# Mutating a nanobody against an eL8/eL30/eS12/Gadd45 domain protein

The target was a ribosomal protein eL8/eL30/eS12/Gadd45 domain-containing protein.

Target sequence: MDLTRQLKIAMGSGSMLFGQKQTVNACAKGDARLIILAANCPQTWIDDVHARHPDVAMHRVMLVNRELGIACAKPFSISTICILDAGSSELLTLRNNIE

Starting nanobody, numbered sequentially along the chain: QVQLVESGGGLVQPGGSLRLSCVASGFTFSSSRRSAMGWFRQAPGKEREGLSRISIAGPAYTSYSDSVKGRFTISRDNAKNTVYLQMNSLKPEDTAVYYCARKYLDSSTNRAADYWGQGTQVTVSS

Folding the sequences together gives this model.
């Protein structure tokens, strides 16, 4: 999977949120379909979300937060991406890799 | 096969209360891993919105959208394979079809999956 391409497809055809606070709010409502995590996303945040929302798939990638921001064509670093609707992208084929 | 059946909807006056139930079959709450039950609603001409969810693995963790926090309470009875939504202080804007959903990580694919009930109508009118 070309992650950068798939993120751009989802941004244009689906719906996603950036950042830890917006992600937690979406999880609380049950709207989160998948959480994509930068390689350097704080483990304590990941552990808390996993404990509170064990049903939500989480996928950590090899990109650090600055690189993930670039992949989304954003001028800021991104540590978390919450997928609400993958649109035409293949992002929801990503598997949970957080234990 | 998994089925979710909602009940308890109906017509109620503003300020009134209703208790919705969702009975699950085809899986057991007490033995489910990486799972939660949620309540959603959809009003005519609007997108479906999440209201509340409760984890069914281990200790119960509950959460609410801001639109219903303080008025709605989610709970579960694992022995009955049932989740509830107690709705108090109902308003006309709460009029919608209410859906129960199971959200979980599928152990065979390790991907998020869901099942949805058929819905139950709640109408709040004076």
């Amino acid at each position: 999977m070309d992650l950068t391409r798939q993120l751009k497809i989802a941004m244009g055809s689906g719906s996603m949120l950036f950042g830890q606070k917006q992600t937690v709010n979406a999880c609380a409502k049950g709207d989160a379909r998948l959480i994509i995590l930068a390689a350097n996303c704080p483990q304590t945040w990941i552990d808390d979300v996993h404990a509170r929302h064990p049903d939500v798939a989480m996928h950590r990638v090899m990109l650090v937060n600055r690189e993930l921001g670039i992949a989304c064509a954003k001028p800021f670093s991104i540590s978390t991406i919450c997928i609400l609707d993958a649109g035409s992208s293949e992002l929801l084929t990503l598997r949970n890799n957080i234990e | 096969q998994v089925q979710l059946v909602e009940s308890g909807g109906g017509l109620v006056q503003p300020g009134g209360s209703l208790r919705l139930s969702c009975v699950a079959s085809g899986f057991t709450f007490s033995s489910s891993r990486r799972s939660a039950m949620g309540w959603f609603r959809q009003a005519p001409g609007k997108e479906r919105e999440g209201l509340s969810r409760i984890s069914i693995a281990g200790p119960a963790y509950t959460s609410y959208s801001d639109s219903v926090k303080g008025r709605f309470t989610i709970s579960r009875d694992n022995a009955k394979n049932t989740v509830y939504l107690q709705m108090n202080s109902l308003k006309p804007e709460d009029t919608a079809v209410y859906y129960c959903a199971r959200k979980y990580l599928d152990s065979s694919t390790n991907r998020a999956a869901d099942y949805w009930g058929q819905g139950t109508q709640v109408t709040v009118s004076s």

All structures and binding outcomes here were predicted from modeled complexes, not measured.

Step 1. R53M/K103H/Y104E altered the starting binder's CDR2 and CDR3 loops. R53 had formed a salt bridge with target D55 and hydrogen bonds to target H53 and the R52 backbone. Binder K103 had rested against D55, which Y104 only grazed. Here the mutations sharply lowered predicted binding. No reliable bound arrangement emerged, possibly because methionine could not replace arginine's polar bonds, though any of the changes could have contributed.

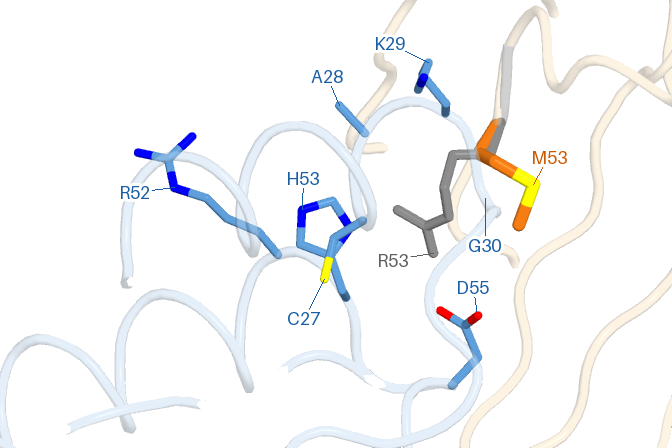
R53M is overlaid on the earlier design's pose, with the old side chain gray, the new one orange, and target residues including A28, H53 and D55 blue. Here and below, any dashes link polar atoms that lie close in one sampled model; the text goes by what most predictions agree on, which may be fewer bonds.

Step 2. R111E reversed a charge in CDR3. The arginine had hydrogen-bonded to the backbone of target T93 and lain against target R95, despite their shared positive charge. Binding-wise, the variant was predicted to be severely impaired. The complex could not be modeled with confidence, suggesting that arginine's contacts mattered more than offering R95 an opposite charge.

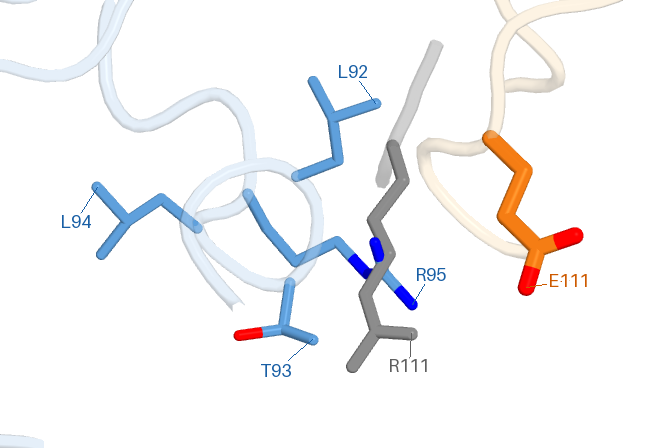
R111E is shown with target residues L92 through R95.

Step 3. R34Y replaced a CDR1 arginine that had pressed against target H50 and P54, hydrogen-bonding to the histidine and the proline's backbone. With R34Y in the binder, predicted binding went down steeply. Tyrosine only brushed target H50, P54 and D55, probably because its rigid ring could not follow the path of the flexible arginine.

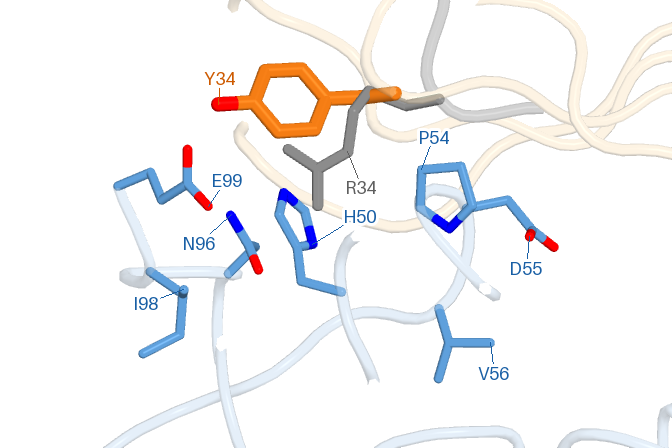
R34Y is shown with target residues including H50, P54 and D55.

Step 4. R53L put leucine in place of the arginine that had engaged target A28, R52, H53 and D55. Here the mutation greatly reduced predicted binding. As in step 1, no dependable complex emerged. This time position 53 had changed alone, which suggested that a hydrophobic side chain could not stand in for its charge and hydrogen bonds.

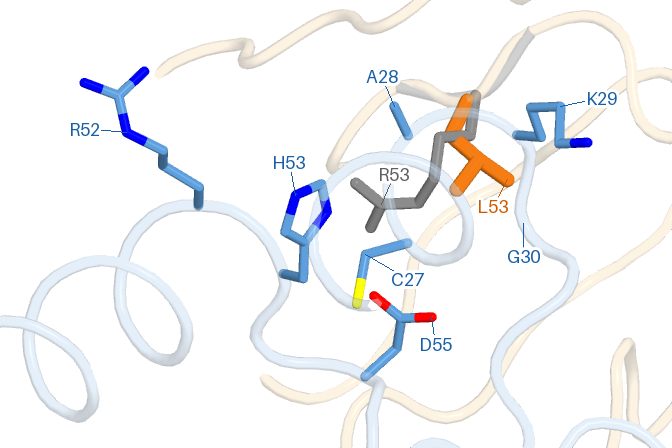
R53L is overlaid on the earlier design's pose near target A28, R52, H53 and D55.

Step 5. R34L/S35M changed neighbors in CDR1. R34 had bonded to target H50 and the P54 backbone, while S35 had skimmed target P54 and D55. In terms of predicted binding, the variant was badly impaired. Its placement on the target was uncertain. Losing R34's hydrogen bonds was a plausible cause, although S35M was never tested separately.

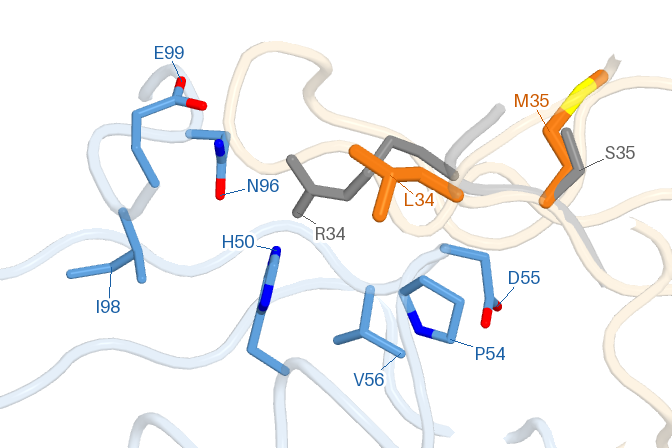
R34L/S35M is overlaid on the earlier design's pose near target H50, P54 and D55.

Step 6. L105I reshaped a CDR3 side chain that had sat against target A57 and N96 in the starting design. When this mutation was made, predicted binding went up, giving a new best design so far. Isoleucine kept those contacts and also reached target D55 and V56, although binder R34 lost its hydrogen bond to target H50. Branching closer to the backbone apparently fitted this patch better.

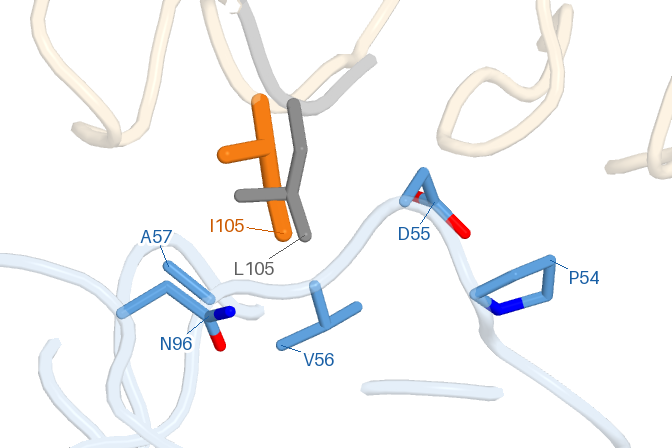
L105I is shown with target P54, D55, V56, A57 and N96.

Step 7. S55V/R111H/D114E was added to the L105I design. Binder S55 had touched target P54, R111 had contacted target T93 and R95, and D114 had formed a salt bridge with target R33. Here the combination raised predicted binding, and it was carried forward. Those contacts all survived, while binder R34 regained its bond to target H50 and K103 gained one to the target's G30 backbone. Valine may have suited the nonpolar proline, histidine may have eased repulsion from R95, or glutamate may have reached R33 more comfortably, but the effects could not be separated.

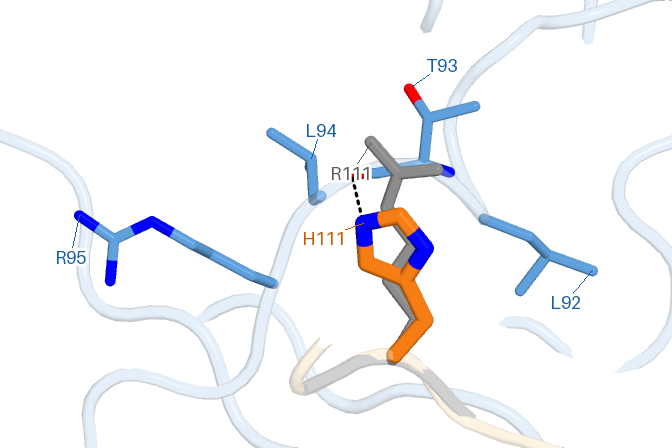
R111H is shown with target residues L92 through R95.

Step 8. Y104L replaced a CDR3 tyrosine that made only glancing contact with target D55. Binding-wise, the variant was predicted to be worse than the best design so far, and Y104 stayed. Leucine grazed D55 too, so direct contacts did not explain the result. Binder H111 lost its packing against target T93, hinting at an indirect effect on the loop.

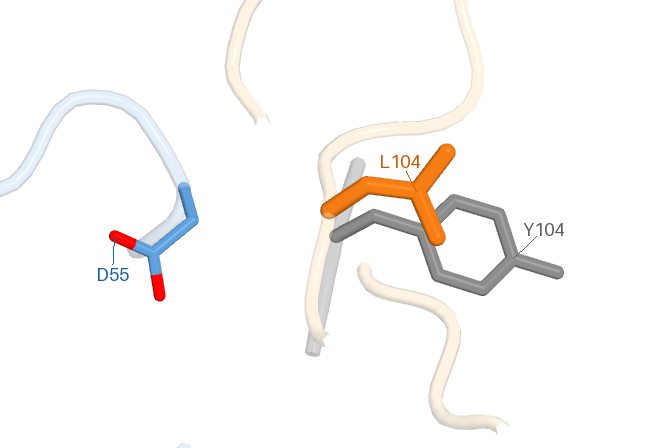
Y104L is shown beside target D55.

Step 9. R34G/A36G/H111E changed CDR1 and CDR3. R34 had been hydrogen-bonding to target H50 and the P54 and I98 backbones, with a salt bridge to target E99. A36 had touched target D55, and H111 had contacted target T93 and R95. With these mutations, predicted binding fell a long way. The glycines scarcely met the target, E111 held no stable contact, and binder R53 lost its hydrogen bonds to target R52 and H53. The loss of side-chain contacts probably loosened the wider interface.

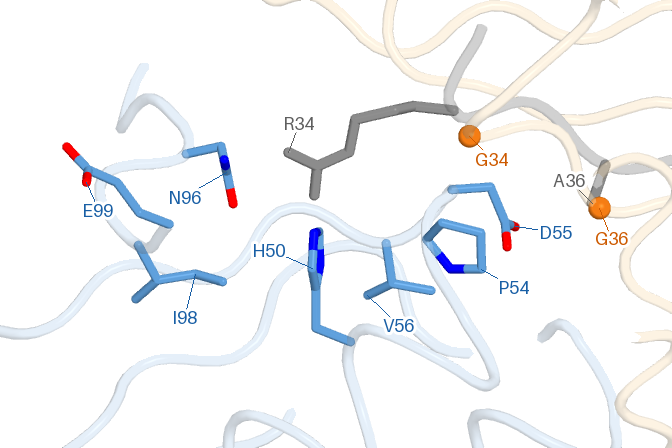
R34G/A36G is shown with target residues including H50, P54, D55, I98 and E99.

Step 10. A36Y/Y61S/A112D came next. Binder A36 had sat against target D55, Y61 had leaned on target R52, and A112 had lightly touched target R33 and A57. Here the mutations cut predicted binding sharply, and no trustworthy bound structure resulted. Tyrosine may have been too bulky at position 36, though the lost ring at 61 or the added charge at 112 could also have been responsible.

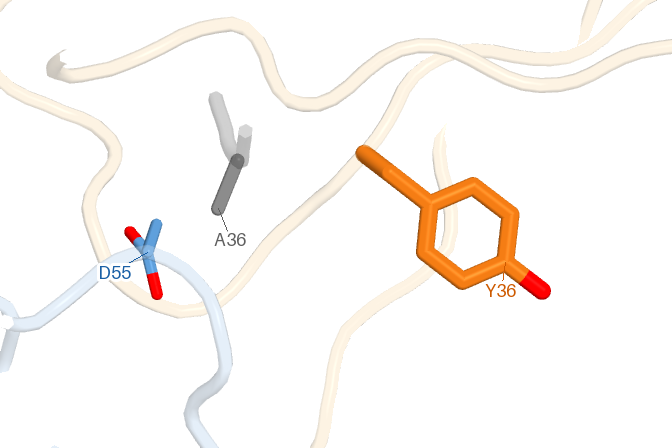
A36Y is shown beside target D55.

Step 11. A36V/V55R/H111R replaced residues that had contacted target D55, P54 and the T93/R95 pair, respectively. As for binding, the variant was predicted to be impaired, and it was dropped. V36 added contact with P54 and R55 bonded to the target's A51 backbone, but R111 lacked the hydrogen bond to T93. Binder R34 also lost its bonds to target H50 and I98, as did framework G50 to target D31. These losses may have outweighed the gains.

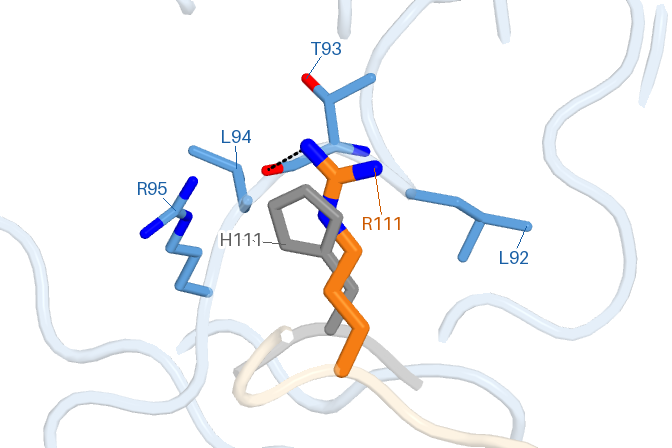
H111R is shown with target residues L92 through R95.

Step 12. R34V/E114W replaced the arginine that reached target H50, P54, I98 and E99, along with the glutamate paired with target R33. Once both were changed, predicted binding went down drastically. The binder could not be placed with confidence, plausibly because neither hydrophobic replacement could supply a salt bridge.

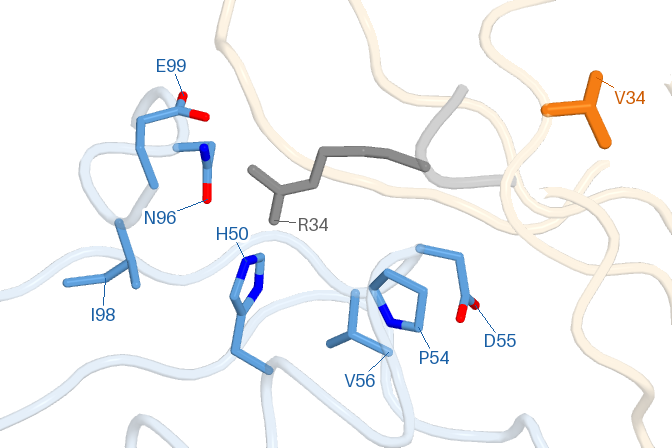
R34V is overlaid on the earlier design's pose near target H50, P54, I98 and E99.

Step 13. A57D/H111R was made in the step 7 design. The binder's A57, in CDR2, had no lasting target contact, while H111 had bonded to the target's T93 backbone and packed against T93 and R95. Here the pair raised predicted binding, and the variant became the best design so far. D57 also made no stable contact, and R111 kept histidine's contacts while restoring a positive charge beside R95. Binder R34 lost its bonds to target H50 and I98, and K103 its bond to target G30. The contacts did not explain the gain.

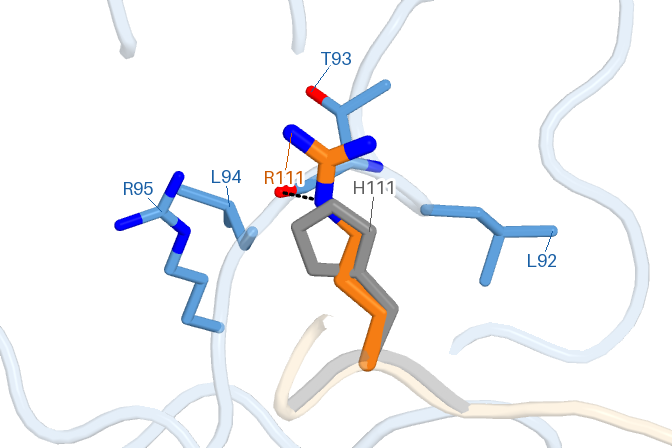
H111R is shown beside target L92, T93, L94 and R95.

Step 14. Y104F/R111Y changed the tyrosine that grazed target D55 and the restored arginine at target T93 and R95. Binding-wise, the modeled variant was impaired, and neither mutation was kept. F104 still grazed D55, while Y111 preserved the packing but lacked the T93 hydrogen bond. Neighboring binder N110 lost packing and a hydrogen bond with target N96, so this stretch of CDR3 may have sat less snugly.

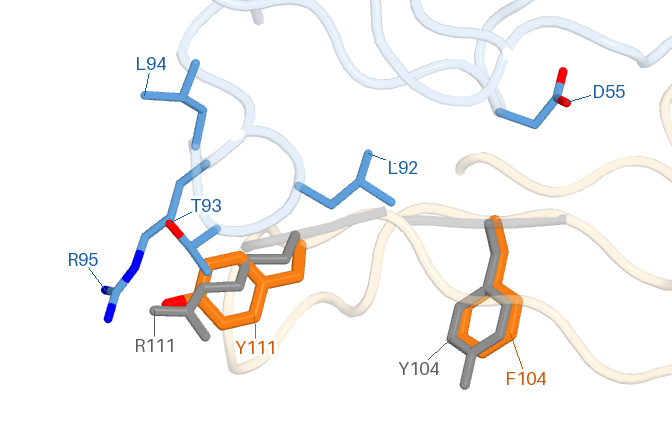
Y104F/R111Y is shown with target D55 and L92 through R95.

Step 15. E114Y replaced the glutamate that lay against target R33 and formed a salt bridge with it. With this mutation alone, predicted binding went down sharply. Tyrosine still packed against R33 and hydrogen-bonded to it, and new hydrogen bonds appeared elsewhere, although binder I105 lost contact with target V56. Neutral hydrogen bonds were apparently a poor substitute for the charge pair.

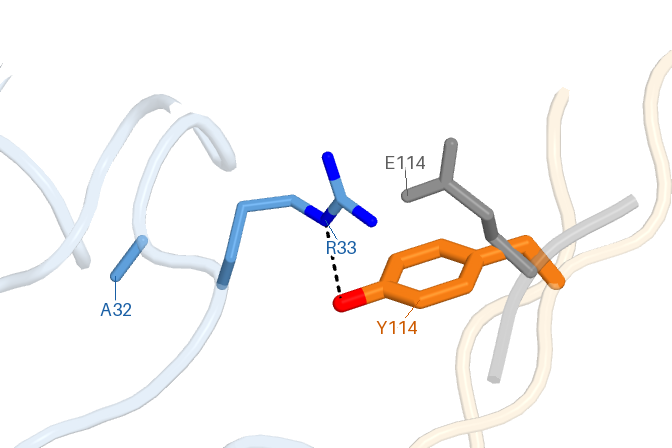
E114Y is shown with target A32 and R33.

Step 16. A36V/R111E changed the alanine against target D55 and the arginine against target T93 and R95. Here the mutations lowered predicted binding by a wide margin. V36 again reached target P54, but E111 only skimmed R95. Binder G50 lost its bond to target D31, and R53 lost contacts with target A28 and R52. Given step 2, the glutamate was a likely cause, though valine may have contributed.

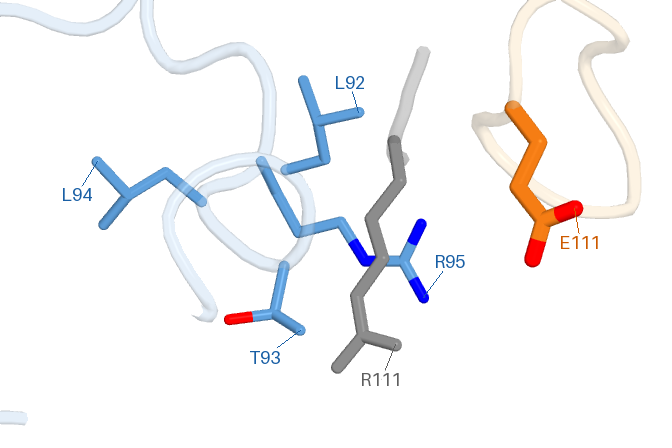
R111E is shown beside target L92, T93, L94 and R95.

Step 17. I105Y/R111E/E114R reworked CDR3. I105 had nestled against target D55, V56, A57 and N96, R111 had held target T93 and R95, and E114 had paired with target R33. For binding, the prediction was a severe impairment. Y105 gained a bond to the N96 backbone but lost V56, E111 had no persistent contact, and R114 bonded to the target's G30 backbone instead of pairing with R33. The charge reversals probably hurt, leaving the tyrosine's own effect unclear.

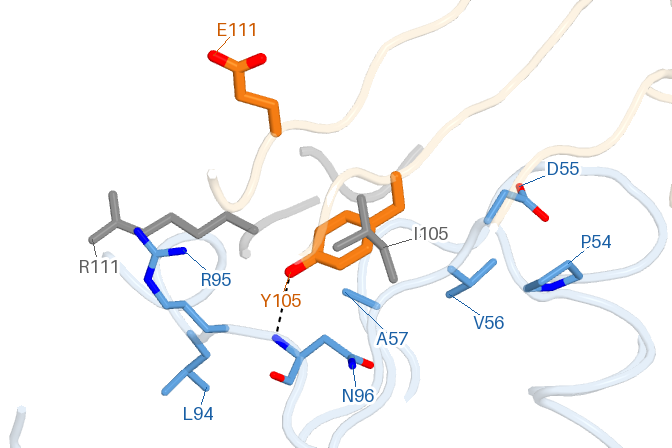
I105Y/R111E is shown with target residues including D55, V56, A57, R95 and N96.

Step 18. S32A/V55R/A112N touched all three CDRs. Binder S32 had made no consistent target contact, V55 had rested on target P54, and A112 had brushed target R33 and A57. With these mutations, predicted binding went down, and the variant was set aside. Binder A32 remained unengaged, R55 kept the P54 contact, and N112 packed against R33. Binder K103 gained a bond to target G30, but R53 lost its bond to the target's R52 backbone, which may have cost more.

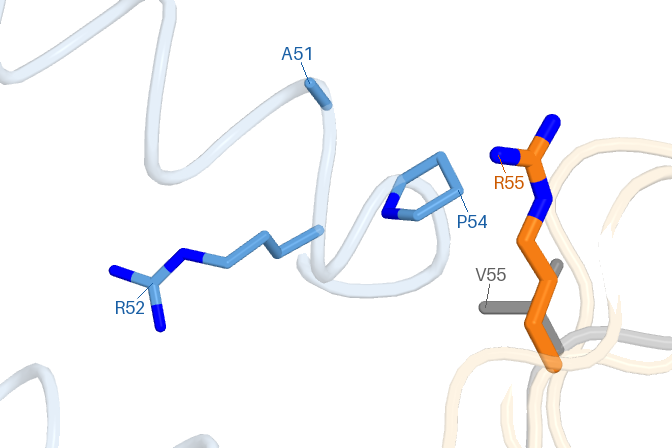
V55R is shown with target A51, R52 and P54.

The best design overall came from step 13. It carried S55V/A57D/L105I/D114E, with position 111 back at its original arginine. Its interface was modeled with confidence, and it was predicted to bind far better than the starting nanobody.

Final sequence: QVQLVESGGGLVQPGGSLRLSCVASGFTFSSSRRSAMGWFRQAPGKEREGLSRIVIDGPAYTSYSDSVKGRFTISRDNAKNTVYLQMNSLKPEDTAVYYCARKYIDSSTNRAAEYWGQGTQVTVSS

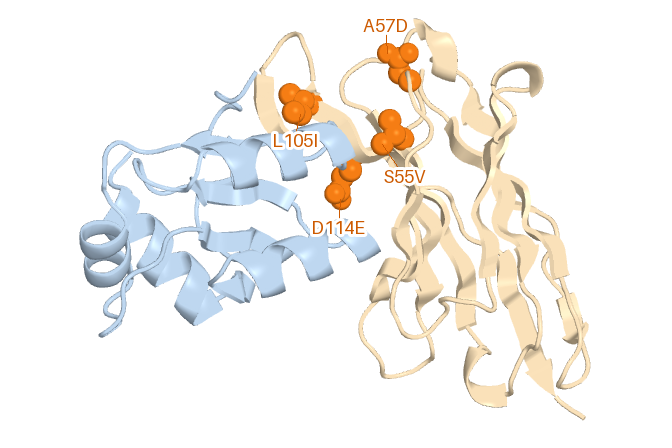
The final complex is shown with the target pale blue, the binder pale orange, and side chains that differ from the start as orange spheres.

For this target, the predictions favored long, charged side chains at the main polar contacts. Binder R53 paired with target D55 and bonded to target H53 and R52, while R34 lay against target H50 and bonded to the P54 backbone. An acidic residue at 114 supplied a salt bridge to target R33. Position 111 did best with arginine or histidine, either of which could donate a hydrogen bond to the target's T93 backbone.

Around those anchors, the predictions favored compact packing, most clearly isoleucine at 105 against target D55, V56, A57 and N96. The best design also had alanine at 36 and valine at 55, although S55V, A57D and D114E were each tested only in combination. Binder N110 held target N96, and framework F40, G50, S63 and S65 met target A28 through D31, but none of these binder positions was varied.

The predictions argued against replacing R34 or R53, giving up the negative charge at 114, or putting glutamate at 111, however inviting target R95 looked. They also disfavored leucine in place of Y104, despite how little that tyrosine touched the target. Larger residues at 36 and arginine at 55 appeared only in combinations predicted to bind worse, making them more tentative choices to avoid.